Client: The target is a DUF3850 domain-containing protein: MQHDLKCHPNYFEALNDGSKTFECRYNDRDFKVGDELLLREYDSKQGYTARCIVMTVTYVLSEFIGLKDGYVILGVKHEPIDYF

The starting antibody Fv is: VH: EVQLVESGGGLVQPGGSLRLSCAASGFDLSDHYMNWVRQAPGKGLEWVGEIRMGYRGPTTHYAESVKGRFTISRDDSKNSLYLQMNSLKTEDTAVYYCARLQGGRDGSDNDNDGSDPWGQGTTVTVSS VL: DIVMTQTPLSLSVTPGQPASISCKSSQSLVESDEFTDLNWVLQKPGQSPQRLIPEVSNRDSGVPDRFSGSGSGTDFTLKISRVEAEDVGVYYCMQEKEGYTFGQGTKLEIK

A model of the two together, with the target as the first chain:
């Protein structure tokens, strides 16, 4: 399953260069291992910047002490695709 | 200047078909997320569908009320957006707008100033 | 489907006075701590709609700072600190988390 999500430019850069390998998201989409995240870069002033990356969910951390109710941490790996 | 102009509206019988056009000027249509929104007489706004940039080419998305009956397309050489409407019903009667609701940016300095244009609308009337 | 409910549906305000419009979604519009998929749109009389405030509170360019948006989760508010004659029209909230859905609209008039 593919989920379309907004991504802050700073996080976009860190995901793209591999320094960030996780996502913290509200889990009303019921994220599962093997799902794809289509992360669309979204700037607070300009809106969507047209850049996007695809990540695969490799792990779902839920119901963890210190995690806000309803949120999960998703372990992700970068899928090699062309940028736009 | 950035402008969207809809055309192709008219009177059509239930079960008929109609094709709406939206000509864009002042920006490259293919670099943006584009939408159709309609407004029935005396009613509020209703989203119809969207064509988005995708990582493997454009994708289209539709409201459930029109899915399977309406098709969004674009012609990059004419910088134009289209709405093909089939199996029309009386409840499809509305003014139809094309719009950038949440647009992508093509990376130029001269972005579209943060405001997202809507066209003037074209009227579709579906009645016997 | 995500349902958007606005109150009031009509509002009549003396010029210079504040106005407040409520919008409630049937589901949370949160994606993350960074993003909540709620926008405000204005349709002035005889005109096409125009976007005012994306992302709950982030006014578009050219929108006066007397407009402010706030809220979280499912409950959102648009406030106009001092209503002017040019502010008349119908205000819609719109979700973009799953497709797009507009509220019913709130008609703002000057009395």
């Amino acid at each position: 399953m593919q989920h379309d999500l907004k991504c802050h430019p700073n996080y976009f850069e860190a995901l793209n260069d591999g320094s960030k390998t996780f996502e913290c998201r509200y889990n009303d989409r019921d994220f599962k291992v093997g799902d794809e995240l289509l992360l669309r870069e979204y700037d607070s002033k300009q809106g969507y910047t047209a850049r996007c990356i695809v990540m695969t969910v490799t792990y779902v951390l839920s119901e963890f002490i210190g995690l806000k109710d309803g949120y999960v941490i998703l372990g992700v790996k970068h899928e090699p695709i062309d940028y736009f | 200047e950035v402008q969207l102009v809809e055309s192709g509206g008219g009177l059509v019988q239930p079960g008929g078909s109609l094709r709406l056009s939206c000509a864009a000027s002042g920006f490259d249509l293919s670099d943006h997320y584009m939408n159709w929104v309609r407004q029935a007489p005396g009613k509020g706004l209703e989203w119809v569908g969207e064509i988005r940039m995708g990582y493997r080419g454009p994708t289209t998305h539709y409201a459930e009320s029109v899915k399977g009956r309406f098709t969004i397309s674009r012609d990059d050489s004419k910088n134009s957006l289209y709405l093909q409407m089939n199996s029309l019903k009386t409840e499809d009667t509305a003014v139809y707008y094309c719009a950038r609701l949440q647009g992508g940016r093509d990376g130029s300095d001269n972005d579209n100033d943060g405001s997202d244009p809507w066209g003037q609308g074209t009227t579709v009337t579906v009645s016997s | 489907d995500i349902v958007m409910t606005q109150t009031p549906l009509s509002l009549s305000v003396t010029p210079g006075q504040p106005a407040s419009i409520s919008c409630k979604s049937s589901q949370s519009l949160v994606e993350s701590d960074e993003f909540t998929d709620l926008n405000w749109v204005l349709q002035k009389p005889g005109q096409s709609p125009q976007r005012l405030i994306p992302e709950v509170s982030n006014r578009d360019s050219g929108v006066p700072d007397r407009f402010s948006g706030s809220g979280s989760g499912t409950d959102f508010t648009l406030k106009i600190s001092r209503v002017e004659a040019e502010d008349v029209g119908v205000y819609y909230c719109m979700q973009e988390k799953e497709g797009y859905t507009f509220g019913q609209g709130t008609k703002l008039e000057i009395k």

Consultant: Every structure and binding effect here, however believable, is predicted rather than measured.

Client: With each chain numbered sequentially, H: for heavy, L: for light and no prefix for the target, what does H:G103K + L:F35V do?

Consultant: It scores far below the start. L:F35 lies against K6, C7, H8 and Y42, whereas H:G103 only grazes Y48. Valine may be too small to replace the ring, but the candidate has no reliable bound model, and either mutation could be responsible.

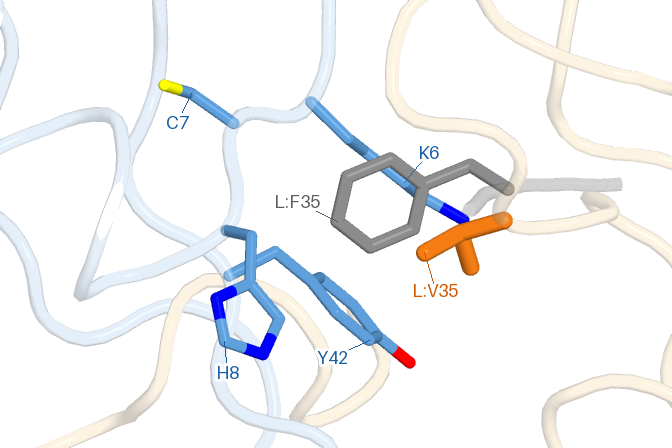
L:F35V is overlaid on the earlier pose, with the old side chain gray, the new one orange and target residues K6, C7, H8 and Y42 blue. These views use one predicted model apiece and draw its polar contacts as dashes; the discussion ignores those that don't recur across predictions.

Client: What about H:G103K + L:E34S?

Consultant: It ranks about level, so the start remains the running best. H:K103 hydrogen-bonds to the K45 and Y48 backbones and rests on Q46 and G47. L:S34 hydrogen-bonds to H8 but gives up the glutamate's contact with Y11, and L:D33 loses its salt bridge to K68. Since the lysine is tolerated here, L:F35V looks like the previous candidate's problem.

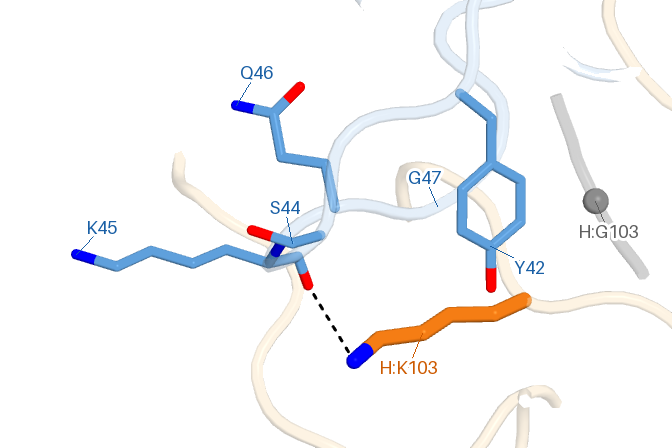
H:G103K appears with Y42, S44, K45, Q46 and G47, the old binder overlaid on the new pose.

Client: How does H:G54F + L:E96D fare?

Consultant: Predicted affinity rises, and both mutations carry forward. In CDR-L3, the shorter L:D96 keeps the salt bridge to K6. In CDR-H2, H:F54 finds no lasting partner where glycine brushed F84, and elsewhere L:S28 leaves Y26. These contacts do not explain the gain.

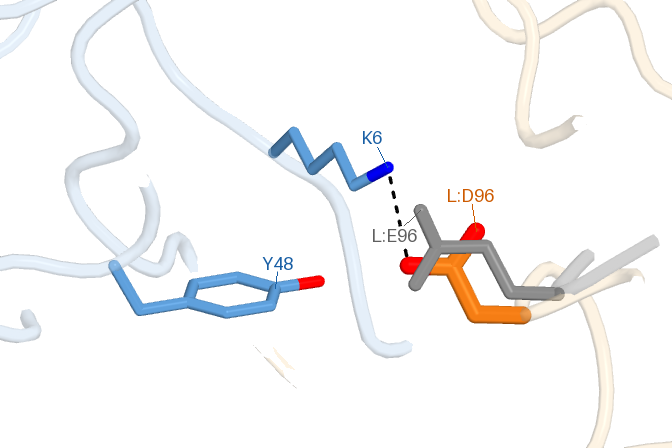
L:E96D is shown beside K6 and Y48.

Client: And L:S32M + L:P54F on top of that?

Consultant: The pair is computed to be strongly unfavorable. L:S32 in CDR-L1 skims C24, R25 and Y71, and the framework residue L:P54 skims Y42. There may be no room for larger groups, or the backbone may need proline, but without a dependable pose these are guesses.

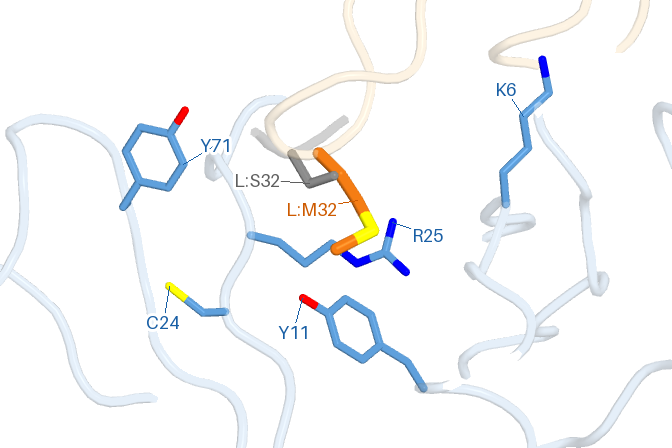
L:S32M is shown with K6, Y11, C24, R25 and Y71.

Client: What happens with L:F35D alone?

Consultant: It ranks far worse than the running best and cannot be placed on the target with confidence. A small charged group replaces the ring that covers K6, C7, H8 and Y42. Even beside a lysine, this CDR-L1 position seems to need broad nonpolar packing.

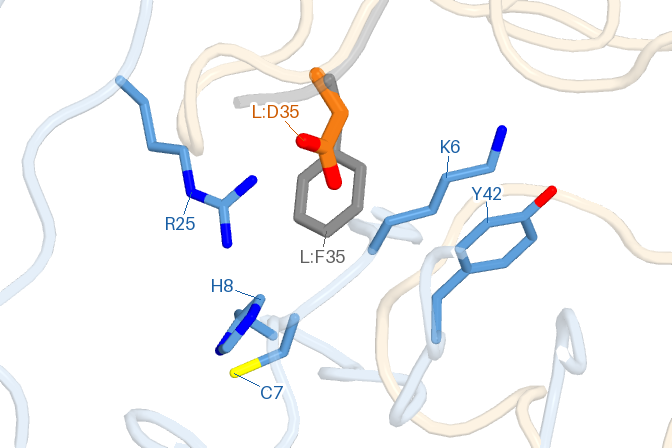
L:F35D is overlaid on the earlier pose among K6, C7, H8, R25 and Y42.

Client: Where does H:R52F + H:Y55R + H:D106S land?

Consultant: It scores above the running best and replaces it. H:F52 trades a salt bridge with D4 for packing against R40 and C52. H:R55 keeps the contact with V54 and pairs with D82, while H:106 has no steady partner either way. H:Y33 also gains Y48 and A50, and H:F54 reaches C52. Closer heavy-chain packing may be the benefit, though no single mutation can take the credit.

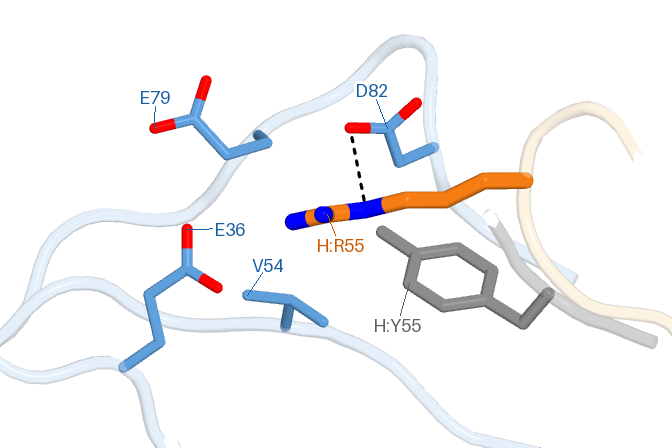
H:Y55R appears with E36, V54, E79 and D82.

Client: How about H:Y33M + L:E31Y + L:E34I?

Consultant: Predicted affinity falls steeply, and no trustworthy complex emerges. H:Y33 normally rests on R40, Y48 and A50, and L:E34 hydrogen-bonds to H8 and Y11. L:E31 lies against L5, pairs with R25 and bonds to the K6 and Y26 backbones. Disturbing any of these could be costly.

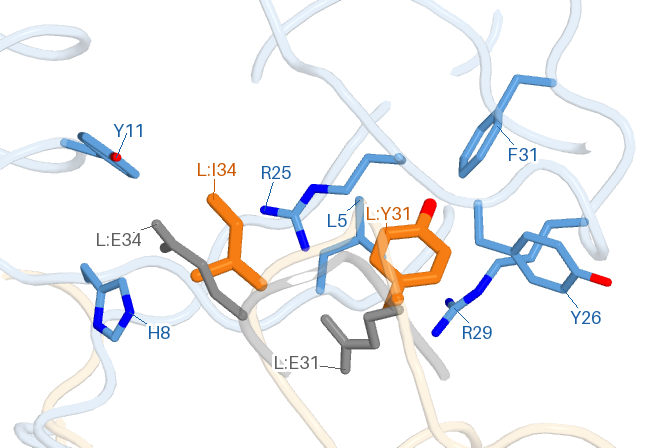
L:E31Y + L:E34I is overlaid on the earlier pose with L5, H8, Y11, R25, Y26, R29 and F31.

Client: What comes of H:R55I + L:D37E + L:K97R?

Consultant: This candidate ranks worse. H:I55 loses the arginine's contacts with V54 and D82. L:E37 still pairs with K6, and L:R97 still pairs with D28 while sitting near the like-charged R29. The visible loss is at H:55, but the bulkier light-chain residues might also fit less well.

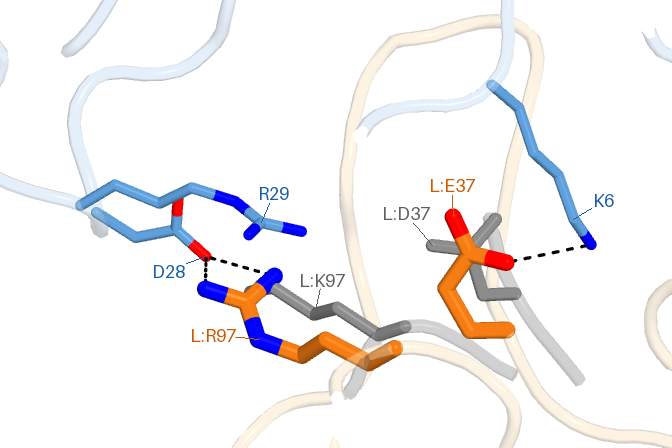
L:K97R + L:D37E is drawn with K6, D28 and R29.

Client: And L:E31L + L:E55R + L:D96E?

Consultant: It scores far below the running best, with its placement uncertain. Leucine cannot make L:E31's salt bridge to R25. L:E55 and L:D96 both pair with K6, so one partner is lengthened and the other, at L:55, turns positive. Repulsion from K6 is plausible, though not isolated here.

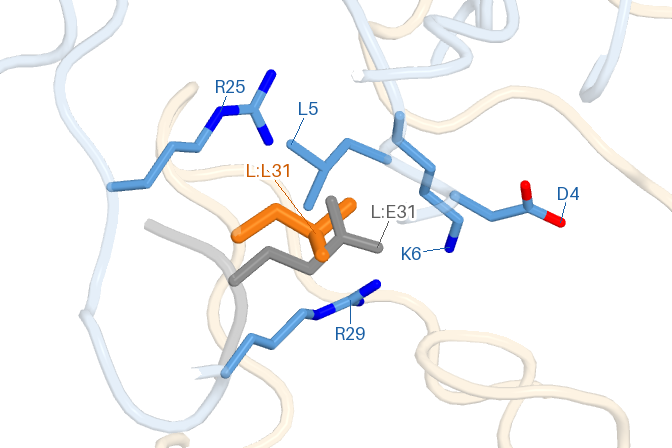
L:E31L is overlaid on the earlier pose beside D4, L5, K6, R25 and R29.

Client: What does H:R55D + L:N58S do?

Consultant: Predicted affinity hardly moves, and the running best stands. H:D55 gives up V54 and D82 and merely brushes I81. L:S58 loses faint contacts with S44 and K45, and H:F54 comes off L38. The salt bridge to D82 therefore appears to be worth little.

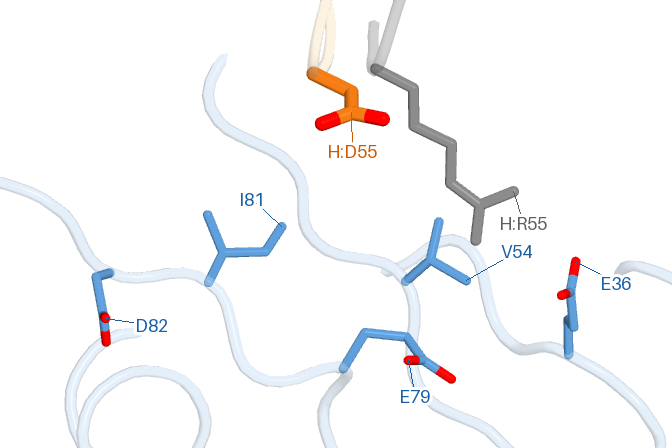
H:R55D is shown with E36, V54, E79, I81 and D82.

Client: How does L:D37G compare?

Consultant: It is computed to be highly unfavorable. L:D37 presses against K6 and pairs with its charge, and glycine can do neither. L:E31 switches to a salt bridge with K6, abandoning L5, R25 and the K6 backbone. New hydrogen bonds from H:Y33 to R40 and L:K97 to R29 apparently cannot compensate.

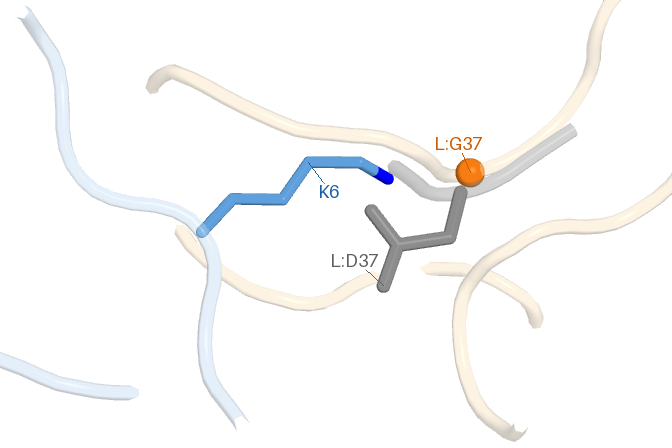
L:D37G is drawn next to K6.

Client: What about H:E50A + H:F54V?

Consultant: Predicted affinity falls. Alanine removes an acid from beside D4, but also the salt bridge to R40. H:F54 by now spreads over L38, C52, I53 and V54, a strand surface that valine scarcely reaches. Either loss in CDR-H2 could account for the drop.

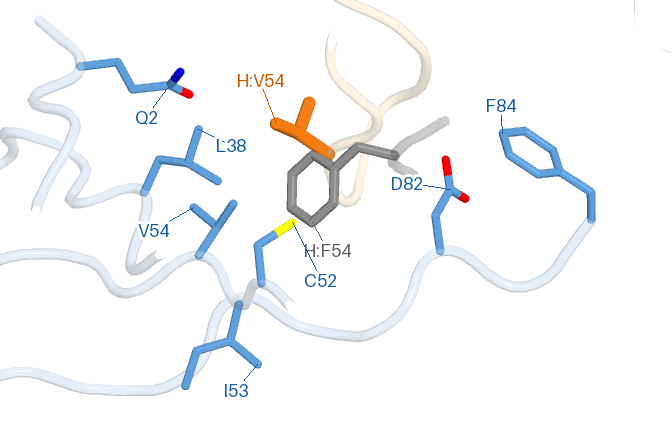
H:F54V appears with Q2, L38, C52, I53, V54, D82 and F84.

Client: And H:R55Y by itself?

Consultant: It ranks better and becomes the running best. Returning to tyrosine gives up the D82 salt bridge for packing on I53 and a hydrogen bond to the V54 backbone, while H:R56 settles against V54. A ring with a hydrogen-bonding tip seems to suit this strand better than a charge does.

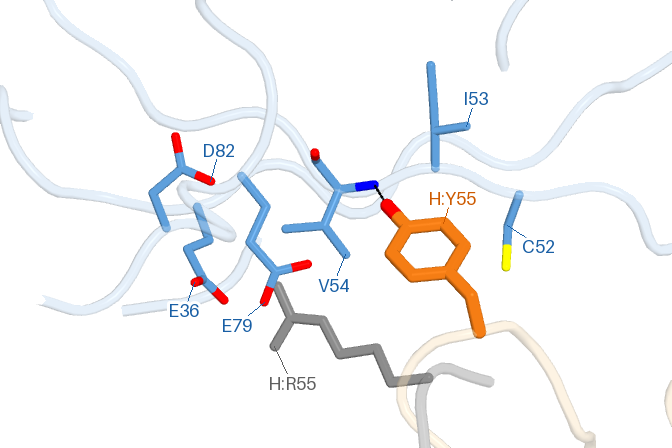
H:R55Y is shown with E36, C52, I53, V54, E79 and D82.

Client: Where does H:Y33T + H:E50N + L:E31L come out?

Consultant: It scores far below the running best and yields no convincing pose. R40 loses both the ring of H:Y33 and the charge of H:E50, while R25 and R29 lose L:E31. All the candidates so far that replace L:E31 drop sharply, which suggests it matters, although it never changes alone.

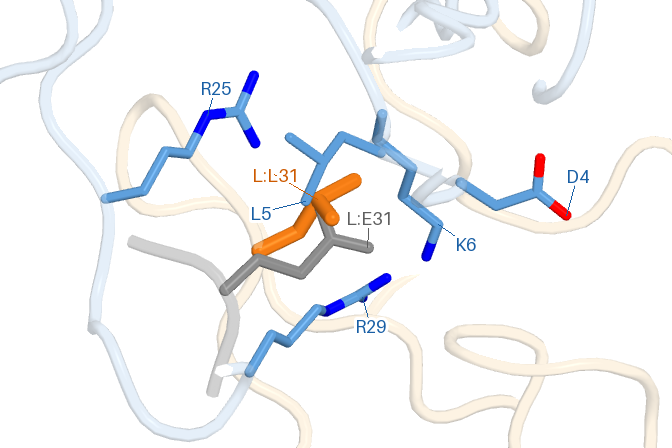
L:E31L is superimposed on the earlier pose with D4, L5, K6, R25 and R29.

Client: What is the effect of L:D33M?

Consultant: It is computed to be roughly neutral and is not kept. The aspartate forms a salt bridge with K68 and a hydrogen bond with Y71, and methionine lies against both instead. Packing seems able to stand in for polar bonds here.

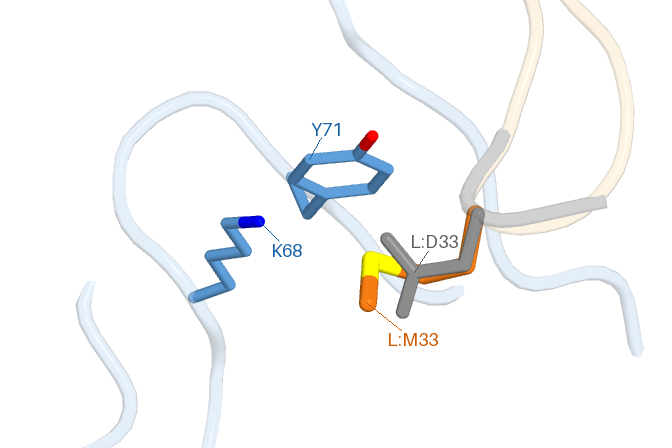
L:D33M is drawn with K68 and Y71.

Client: How about L:D37E alone?

Consultant: That ranks worse. Both acids touch K6 and form a salt bridge with it, so the contacts give no explanation. The extra methylene may make the geometry less comfortable, which could also contribute to the result for H:R55I + L:D37E + L:K97R.

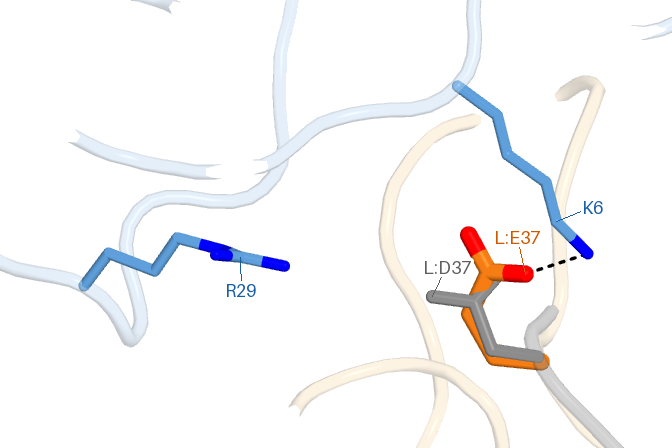
L:D37E appears beside K6 and R29.

Client: What happens with H:Y55R + H:N112W + L:N58Y?

Consultant: Predicted affinity falls a long way. H:R55 loses the tyrosine's hold on I53 and the V54 backbone, and H:R56 lets go of E36 and V54. L:Y58 swaps a hydrogen bond to the S44 backbone for packing on S44 and K45, while H:112 has no stable contact before or after. Arginine already ranks below tyrosine at H:55, but the other mutations may deepen the loss.

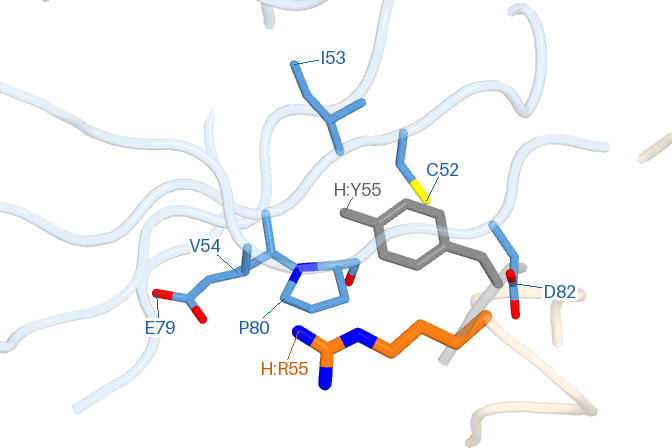
H:Y55R is shown with C52, I53, V54, E79, P80 and D82.

Client: And H:Y55W + L:S28K + L:D37N?

Consultant: The combination is computed to be unfavorable. H:W55 leaves I53 and V54 for I81 and F84, and H:R56 again loses E36 and V54. L:N37 offers K6 a hydrogen bond in place of a salt bridge. L:K28 packs and hydrogen-bonds with Y26, which serine only grazed, but that seems too little to offset the losses.

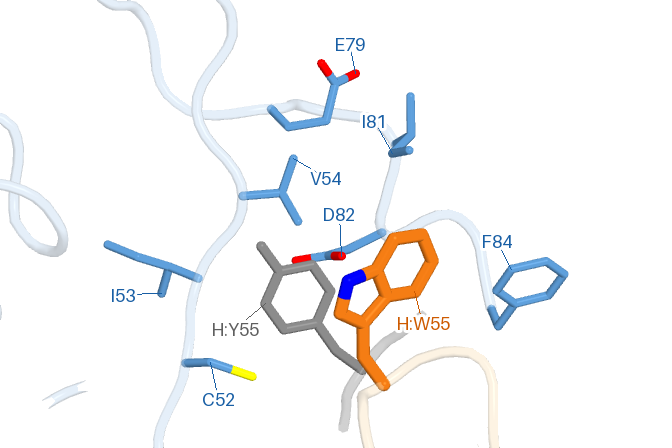
H:Y55W appears with C52, I53, V54, E79, I81, D82 and F84.

Client: Which design is best overall?

Consultant: The one carrying H:R52F + H:G54F + H:D106S + L:E96D, with the starting H:Y55 back in place. It ranks far better than the start, and its interface is modelled with confidence.

Its sequence is: VH: EVQLVESGGGLVQPGGSLRLSCAASGFDLSDHYMNWVRQAPGKGLEWVGEIFMFYRGPTTHYAESVKGRFTISRDDSKNSLYLQMNSLKTEDTAVYYCARLQGGRSGSDNDNDGSDPWGQGTTVTVSS VL: DIVMTQTPLSLSVTPGQPASISCKSSQSLVESDEFTDLNWVLQKPGQSPQRLIPEVSNRDSGVPDRFSGSGSGTDFTLKISRVEAEDVGVYYCMQDKEGYTFGQGTKLEIK

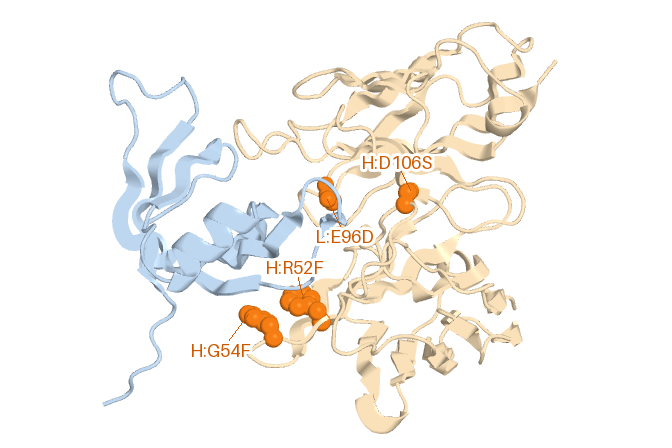
The whole final complex shows the target in pale blue, the binder in pale orange and side chains that differ from the start as orange spheres.

Client: So what does this target want from a binder?

Consultant: The predictions favor acids around K6, at L:D37, L:E55 and L:D96, with aspartate specifically preferred at L:37. Beside them they favor the aromatic L:F35 and probably L:E31, which reaches R25 and R29.

On the heavy chain, they favor rings over the target's strands: H:Y33 and H:F52 on R40, H:F54 across L38, C52 and V54, and H:Y55 on I53. H:E50 and H:R56 add salt bridges to R40 and E36. Among these heavy-chain positions, only H:55 has the support of a single mutation.

L:33, and apparently L:34 and H:103, tolerate some change. The predictions argue against removing or reversing the charges around K6, shrinking the aromatic side chains, or adding bulk at L:32 and L:54 together.